# Mutations in a minibinder against a Thermococcus FeoA-like protein

The starting design was a 92-residue minibinder set against the ferrous iron transporter FeoA-like domain-containing protein of an unclassified Thermococcus.

Target sequence: MPEWKRLLIEDILRLAKEKGEPPKVRDVMEDSKVGEEDVKSAVKEMEELGLANFRDGQILLTDKGEKTAEVIYNYHKTVERLFGHGTAHVFEHMGDRVSYLQRAESARPLEELPEGEEHVLVSMNVENPKVIARLLGVGLSPGSVFRIIRKRKDAIILEVNGRLVIIDGELSKRLFGVRRDEGTASRPA

Starting binder sequence: SIFSDDGEDPKVVSIPGNGDSSAQIDLLFLRMTPRLIKRTEDFNLTAMVRKVLIEWLDDEKENGEGEESEKVISELEDLISFTKEKLKKLSQ

Structure prediction before any mutation:
Amino acid sequence: MPEWKRLLIEDILRLAKEKGEPPKVRDVMEDSKVGEEDVKSAVKEMEELGLANFRDGQILLTDKGEKTAEVIYNYHKTVERLFGHGTAHVFEHMGDRVSYLQRAESARPLEELPEGEEHVLVSMNVENPKVIARLLGVGLSPGSVFRIIRKRKDAIILEVNGRLVIIDGELSKRLFGVRRDEGTASRPA
Amino acid sequence: SIFSDDGEDPKVVSIPGNGDSSAQIDLLFLRMTPRLIKRTEDFNLTAMVRKVLIEWLDDEKENGEGEESEKVISELEDLISFTKEKLKKLSQ
């Protein structure tokens, strides 16, 4: 099964949990911004996996589907509560979630990390999707390598992929990293 | 269009920590994201970017007003569509 279809199946399961009633094909198209054929292909795969039945234009979760949706939803909410919304998105799509969570507990705010060394971004305790998108747009995501150039009272200056990035002082308190280790690499940006 | 801009990204970028920003700032960051997505082979990064952009789009449609918000919405929709195509390519 292609990874994009697995991703869409997970989105359908989440939507069914959020909606509180069986989603229709159009509900999924609107929520996930995908075409009808993609949704129908994903629903057919869900039927084959025993996660749902398609009946009367509705995606009806089976008991297995409900349990799977509950696991996905609660895991996302738990990571979001503990480590922030941006971190929860990374964990939805990364394979080694347990190892990454262990490193997140050892991570420190950028203001506690030494200047001049390379670090790996571990978590983003950031709620606003606009602010998350700004960070992603400059190449900062969990797993990204960066260097702290200078710390100031109201900002931290980073180097990311050869570019200087000035992070607002309050935002910098919500970004967490660890010193880059030679033997183990986080997922690259 | 965010896909027709072949200029260099800024060498120094300031990232505001709050969501109260002008559409010009929003459009700046939306135009930087395609360069990252075009260069990466990372499925998970692309999926994460797509999910965040969809959340931003939904917020903008619900809360945004005026012509400037419509420009941001248009750029978001284009970029979201681009991420869909990229995810399919990376899945092959």
């Amino acid at each position: 099964m292609p990874e994009w279809k697995r991703l869409l199946i997970e989105d359908i399961l989440r939507l069914a949990k959020e909606k509180g009633e069986p989603p229709k094909v159009r509900d999924v198209m609107e929520d996930s911004k995908v075409g009808e054929e993609d949704v129908k292909s994903a629903v057919k795969e869900m039927e084959e996996l025993g996660l749902a039945n398609f009946r009367d234009g509705q995606i009806l979760l089976t008991d297995k589907g409900e349990k799977t949706a509950e696991v996905i939803y609660n895991y996302h909410k738990t990571v979001e509560r503990l480590f922030g919304h941006g971190t929860a998105h990374v964990f939805e799509h990364m394979g080694d979630r347990v190892s990454y969570l262990q490193r997140a507990e050892s991570a420190r705010p950028l203001e506690e990390l030494p200047e001049g060394e390379e670090h790996v971004l571990v978590s983003m305790n950031v709620e606003n999707p606009k602010v998350i998108a700004r960070l992603l747009g400059v190449g900062l995501s969990p797993g990204s390598v960066f260097r702290i150039i200078r710390k100031r009272k109201d900002a931290i200056i980073l180097e990311v992929n050869g570019r200087l990035v000035i992070i607002d002082g309050e935002l910098s308190k919500r970004l967490f990293g660890v010193r880059r280790d030679e033997g183990t690499a986080s997922r690259p940006a | 269009s965010i896909f027709s801009d072949d200029g260099e990204d800024p060498k120094v970028v300031s990232i505001p920590g709050n969501g109260d920003s002008s559409a010009q700032i929003d459009l700046l960051f939306l135009r930087m994201t395609p360069r990252l997505i075009k260069r990466t082979e990372d499925f998970n990064l692309t999926a994460m970017v797509r999910k965040v952009l969809i959340e931003w789009l939904d917020d903008e449609k619900e809360n945004g007003e005026g012509e400037e918000s419509e420009k941001v919405i248009s750029e978001l929709e284009d970029l979201i569509s681009f991420t869909k195509e990229k995810l399919k390519k990376l899945s092959q």

All structures and effects on binding described here were computed, not measured.

The binder's first strand paired with the target backbone at L164 and I166, while binder V13 and I15 covered a hydrophobic patch around target V138. In the first helix, binder D26 met target K130 and R134. The second helix lay across target H89, H93 and the P129 to L136 region, and also reached target S32 and K33. The third helix rested against target W4, K33, V34 and D38. Each round tested one mutation against the best design so far, the incumbent.

## Round 1: D26N

The prediction was that D26N greatly weakened binding. In the first helix, D26 had formed salt bridges with target K130 and R134. The variant could not be placed reliably on the target. Asparagine is similar in size but neutral, so the lost charge was the likely cause.

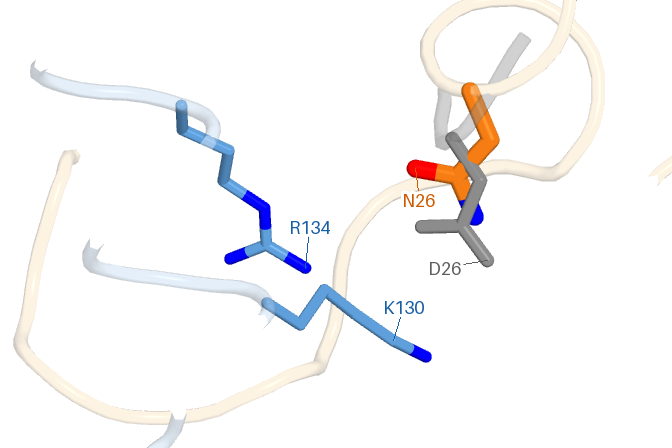
D26N overlaid on the incumbent's pose, with the old side chain gray, the new one orange, and target K130 and R134 blue. Here and below, any dashes link polar atoms that lie close in one sampled model; the text goes by what most predictions agree on, which may be fewer bonds.

## Round 2: G17N

The G17N variant was modelled as a far worse binder than the incumbent. G17, in the loop after the first strand, had only grazed target V131, R134, D168 and L171. No dependable complex emerged with asparagine, which may have been too bulky for this loop.

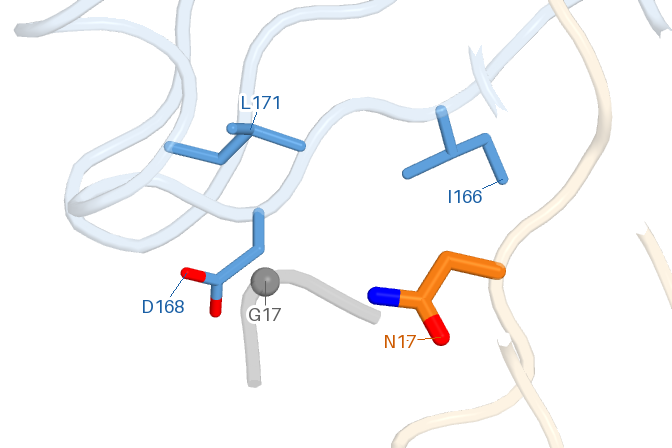
G17N overlaid on the incumbent's pose, with target I166, D168 and L171.

## Round 3: I80Q

With I80Q, the binder was expected to bind much less tightly. I80, in the third helix, had rested against target K33, whereas glutamine kept no stable contact. The binder shifted: its M48 reached target F83, but its F43 left target E3 and W4, and its A47 left target H93. A nonpolar contact with the lysine's hydrocarbon stem may have helped position the helices.

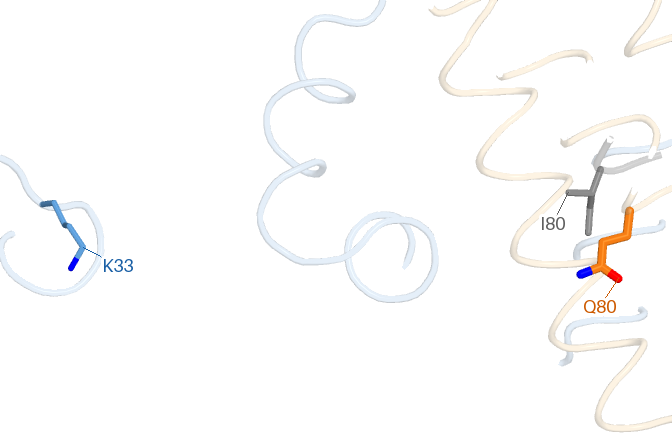
I80Q beside target K33.

## Round 4: T33Q

T33Q was predicted to weaken binding sharply. T33, in the first helix, had made only glancing contact with target A133 and G137, and the variant had no convincing placement. A long polar side chain may have found too little room so near the target helix.

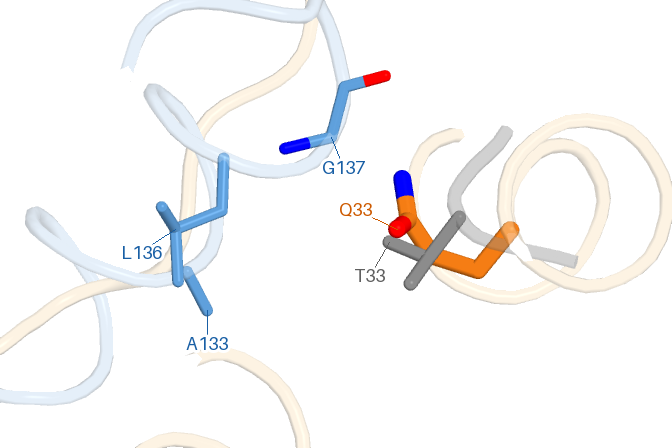
T33Q overlaid on the incumbent's pose, with target A133, L136 and G137.

## Round 5: V13R

The V13R variant was computed to be a much poorer binder than the incumbent. V13 had packed against target V138 and R163 while its backbone hydrogen-bonded to target L164 and I166. The variant's position was uncertain. Replacing a strand-favoring valine with a large positive residue beside target R163 plausibly disrupted the pairing.

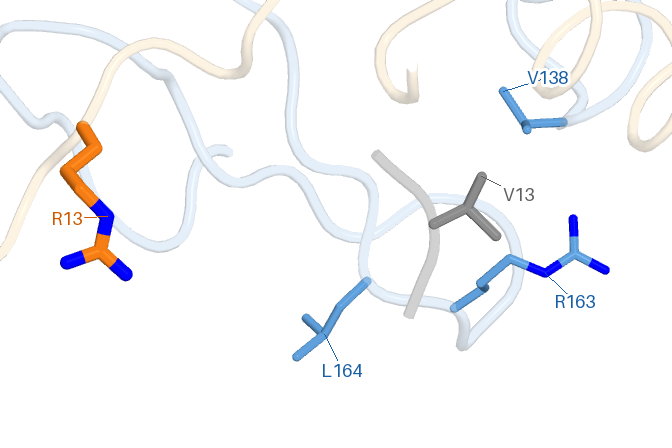
V13R overlaid on the incumbent's pose, with target V138, R163 and L164.

## Round 6: K84F

With K84F, the binder was expected to bind more tightly, and this variant became the incumbent. In the third helix, lysine had leaned on target V34 alone, whereas phenylalanine also reached target W4 and D38. The ring probably covered this partly hydrophobic surface more fully. Elsewhere, binder K51 gained a salt bridge to target E92, and binder S91 lost its packing against target W4.

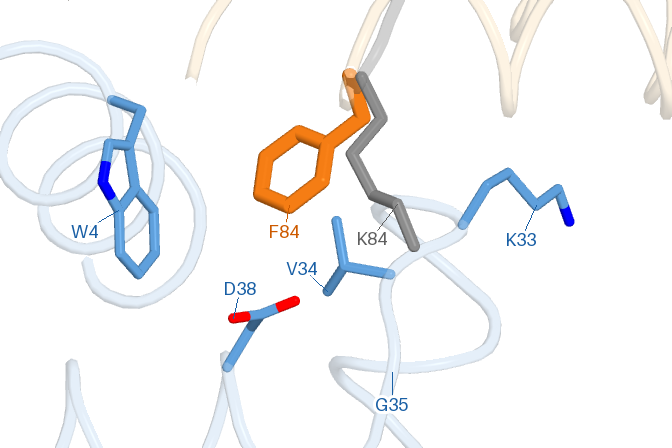
K84F among target W4, K33, V34, G35 and D38.

## Round 7: K51R

The prediction was that K51R strengthened binding, and it was carried forward with K84F. In the second helix, K51 had formed salt bridges with target D11 and E92 and lain against target H89, near the like charge of target R14. Arginine kept these neighbors except E92, adding a salt bridge and a backbone-directed hydrogen bond to target D31, plus packing against target V90. Binder A47 also met target L7. Either the broader packing or the new polar contacts could have contributed.

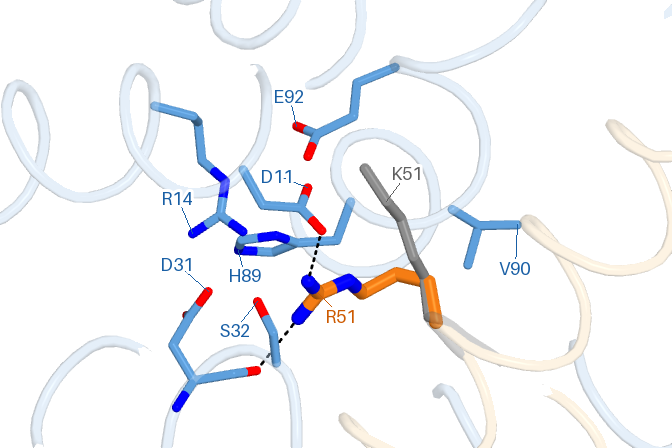
K51R with target D11, R14, D31, H89, V90 and E92.

## Round 8: G17A

The G17A variant was modelled as about as good a binder as the incumbent and was not kept. Alanine made firmer contact with target D168 than glycine had. Binder I15 gained a backbone hydrogen bond to target D168 and contact with target L171, and binder M32 reached target R163, but binder P16 lost its hydrogen bond to target R134. The loop apparently accommodated a methyl group, though not asparagine.

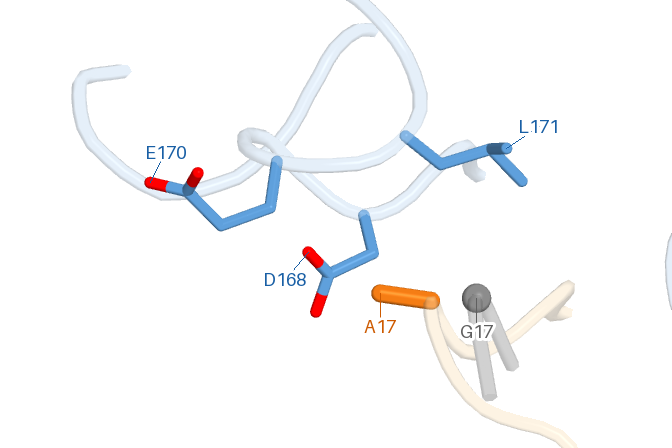
G17A near target D168, E170 and L171.

## Round 9: M32Y

With M32Y, the binder was expected to bind far less tightly. M32, in the first helix, had rested on target V138, and the tyrosine variant gave no trustworthy arrangement. A large rigid ring may not have fitted where flexible methionine did.

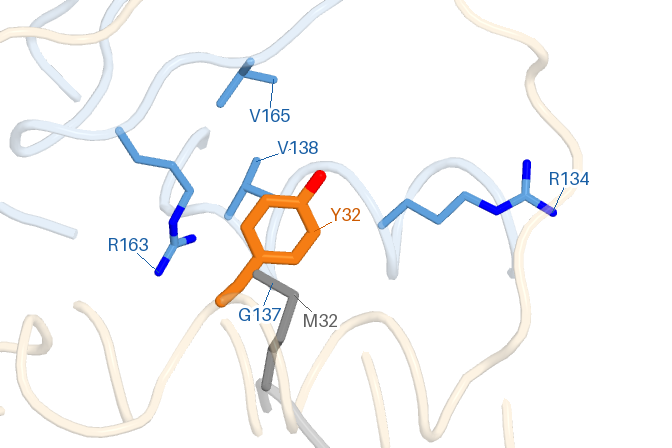
M32Y overlaid on the incumbent's pose, with target R134, G137, V138, R163 and V165.

## Round 10: S21D

S21D was predicted to leave binding essentially unchanged, so the incumbent stayed. This loop residue exchanged a hydrogen bond to target R134 for a salt bridge to target K130. Binder E60 also paired with that lysine, and binder I15 gained a backbone hydrogen bond to target D168, while binder P16 and N18 lost their contacts with target R134. Gains and losses seemed to cancel.

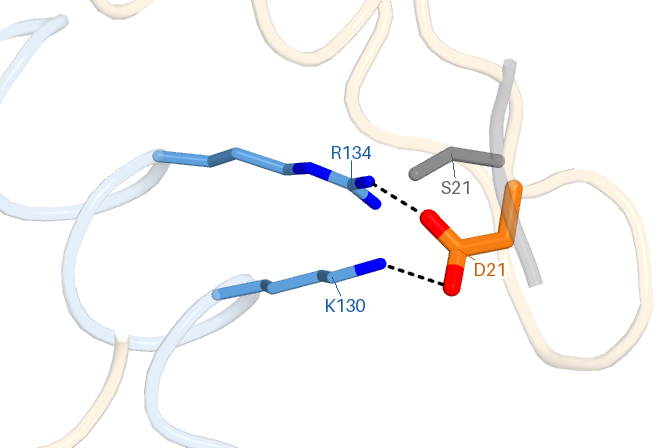
S21D with target K130 and R134.

## Round 11: R51I

The R51I variant was computed to bind about as well as the incumbent, which retained arginine. Isoleucine gave up the polar contacts with target D11 and D31 and the packing against target V90, lying instead against target H89 and H93. It also removed a positive charge near target R14. Salt bridges thus appeared dispensable here, perhaps because nonpolar packing and reduced repulsion compensated.

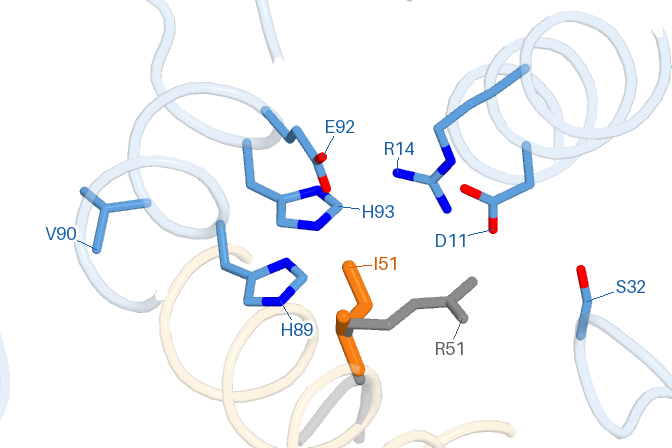
R51I with target D11, R14, H89, V90 and H93.

## Round 12: L57P

With L57P, much weaker binding was expected. L57 only brushed target K33 in the incumbent, yet the variant could not be positioned with confidence. Proline lacks the backbone amide hydrogen that a helix relies on, so distortion of the second helix was a likelier cause than the lost contact.

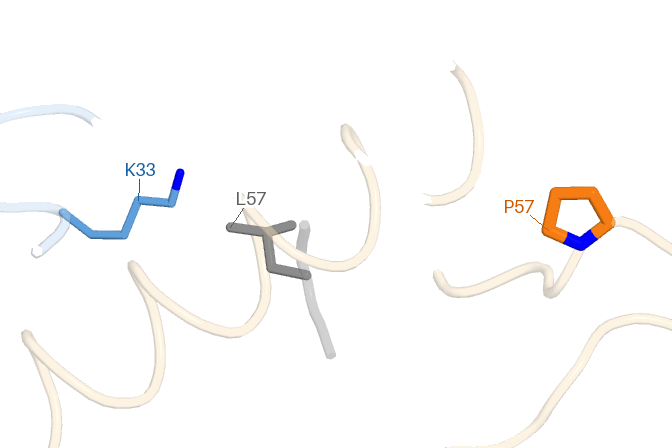
L57P overlaid on the incumbent's pose, beside target K33.

## Round 13: M48V

The prediction was that M48V left binding about the same, and it was not adopted. In the second helix, methionine had contacted target V90 and F91, whereas valine sat against target H89, V90 and H93. Binder N44 gained packing and a hydrogen bond with target H93. Either hydrophobic side chain seemed adequate.

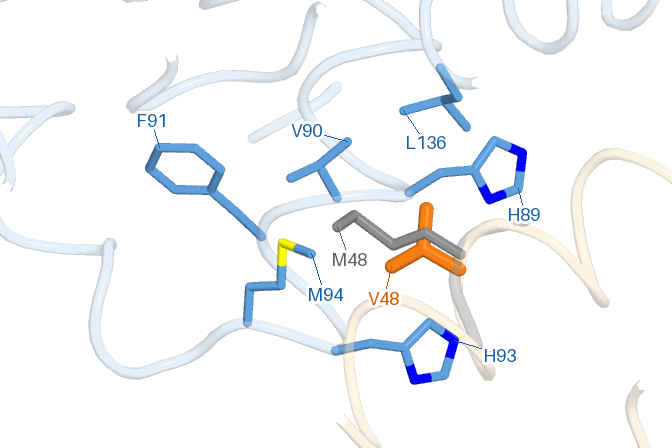
M48V among target H89, V90, F91, H93, M94 and L136.

## Round 14: S91M

The S91M variant was modelled as a worse binder than the incumbent. Near the end of the third helix, serine had hydrogen-bonded to the backbone of target W4. Methionine has no hydroxyl and found no lasting contact of its own, which probably accounted for the decline.

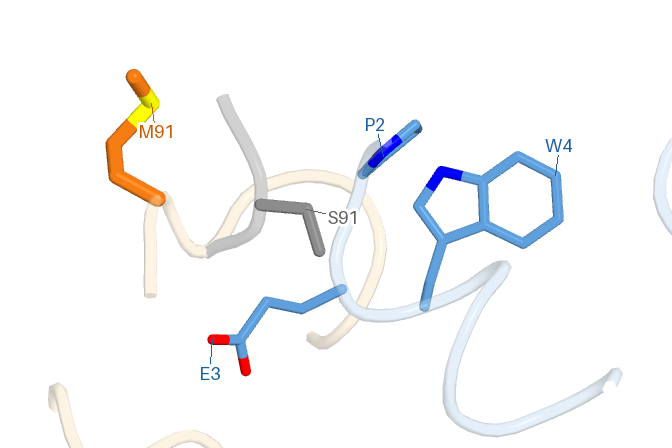
S91M near target P2, E3 and W4.

## Round 15: M32I

With M32I, the binder was expected to bind more tightly, and the mutation joined K51R/K84F in the incumbent. Its own contacts did not explain this, since isoleucine left target V138 and merely skimmed target G137 and R163. However, binder T33 now packed against target G137, and binder N44 gained packing and a hydrogen bond with target H93. A compact residue, unlike tyrosine, may have let the helices settle closer.

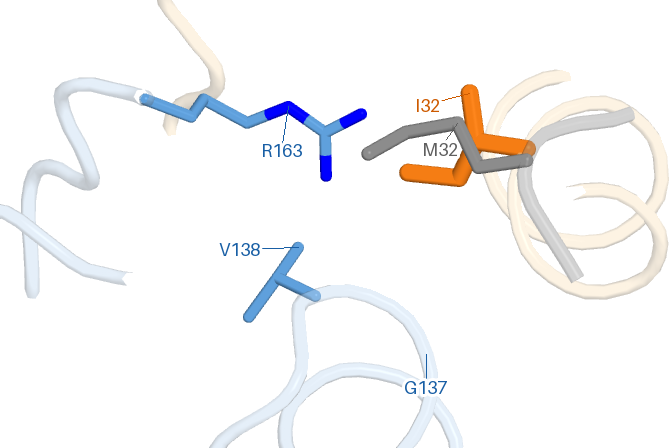
M32I with target G137, V138 and R163.

## Round 16: N18L

N18L was predicted to weaken binding. The loop asparagine had scarcely met target V131, while leucine packed against target V131 and R174. Binder M48 and R51 also gained contacts, but binder P16 and N44 lost their hydrogen bonds to target R134 and H93, respectively, and binder T33 left target G137. The added packing apparently did not repay these losses.

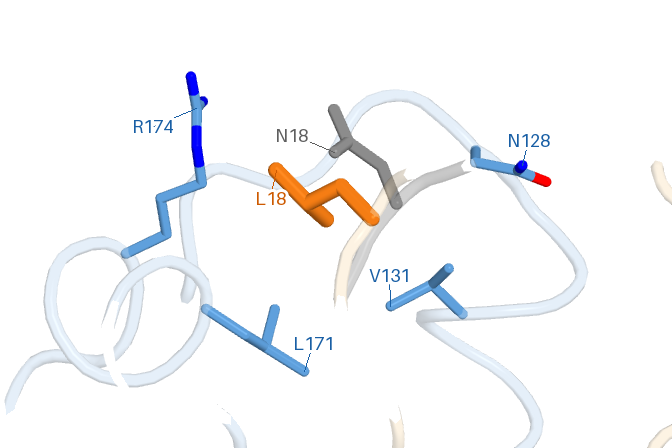
N18L near target N128, V131, L171 and R174.

## Round 17: K88N

The K88N variant was computed to be a far worse binder than the incumbent. In the third helix, K88 had lain against target W4 and formed a salt bridge with target D38. The shorter, neutral asparagine held neither. The binder moved, bringing its M48 and R51 onto target F83 and taking its F43 away from target E3, W4 and L7. Lysine had probably anchored this end of the interface.

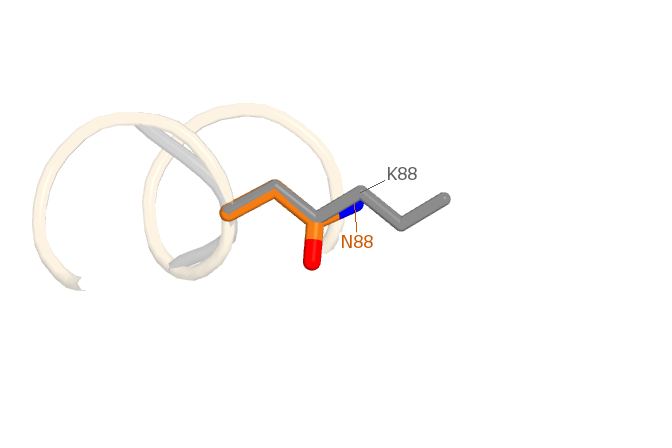
K88N, with the incumbent overlaid on the new pose and no target residue near enough to draw.

## Round 18: F29W

With F29W, the binder was expected to bind much less tightly. In the first helix, phenylalanine had rested on target R134, and tryptophan added target V138. Binder W56 also reached target P129, but binder T33 left target G137, and binder R39 came near the like charge of target R163. The larger ring may have displaced the helix, although the contacts did not clearly explain so large a loss.

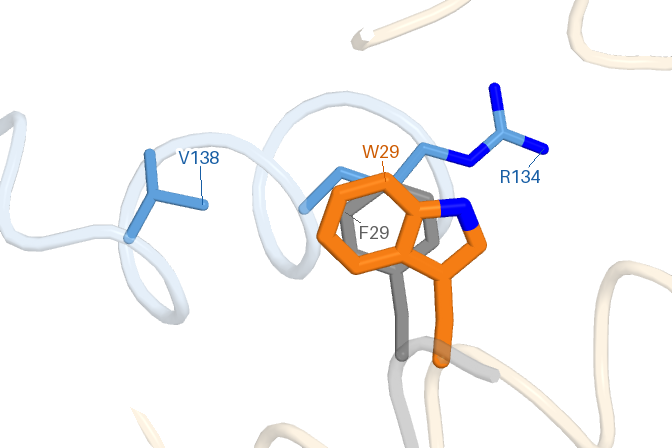
F29W with target R134 and V138.

## The M32I/K51R/K84F design

The best design carried M32I/K51R/K84F. It was predicted to bind far better than the starting design, through a confidently modelled interface.

Final binder sequence: SIFSDDGEDPKVVSIPGNGDSSAQIDLLFLRITPRLIKRTEDFNLTAMVRRVLIEWLDDEKENGEGEESEKVISELEDLISFTFEKLKKLSQ

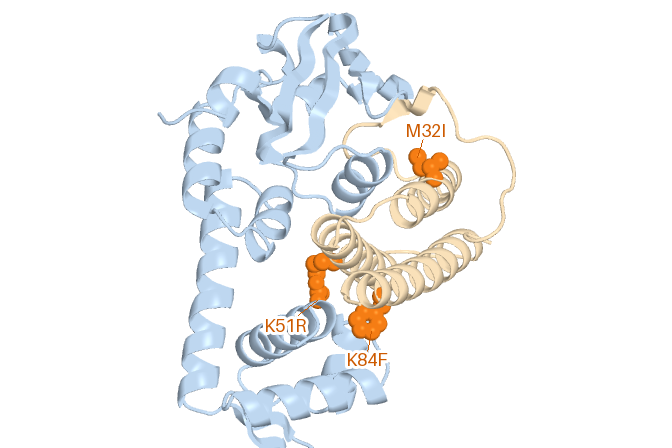
The final complex, with the target pale blue, the binder pale orange and the M32I/K51R/K84F side chains as orange spheres.

## What the predictions favored

The predictions favored a binder strand paired with target L164 to D168, with nonpolar V13 and I15 over the patch around target V138, and an acidic residue at binder position 26 facing target K130 and R134. In the third helix, they favored hydrophobic I80 against target K33, aromatic F84 against target W4 and V34, a long positive side chain at 88 reaching target D38, and a small hydrogen-bonding residue at 91.

Near target G137 and V138, fit seemed to matter more than bulk: binder position 32 did best with isoleucine, 33 preferred threonine to glutamine, and 29 preferred phenylalanine to tryptophan. The second helix was more permissive around target H89, accepting methionine or valine at 48 and arginine or isoleucine at 51. The binder's loop accepted glycine or alanine at 17 and serine or aspartate at 21.

The predictions argued against neutralizing binder D26 or K88, placing arginine at 13 or glutamine at 80, crowding the first helix, introducing asparagine at 17 or leucine at 18, and putting proline within the second helix.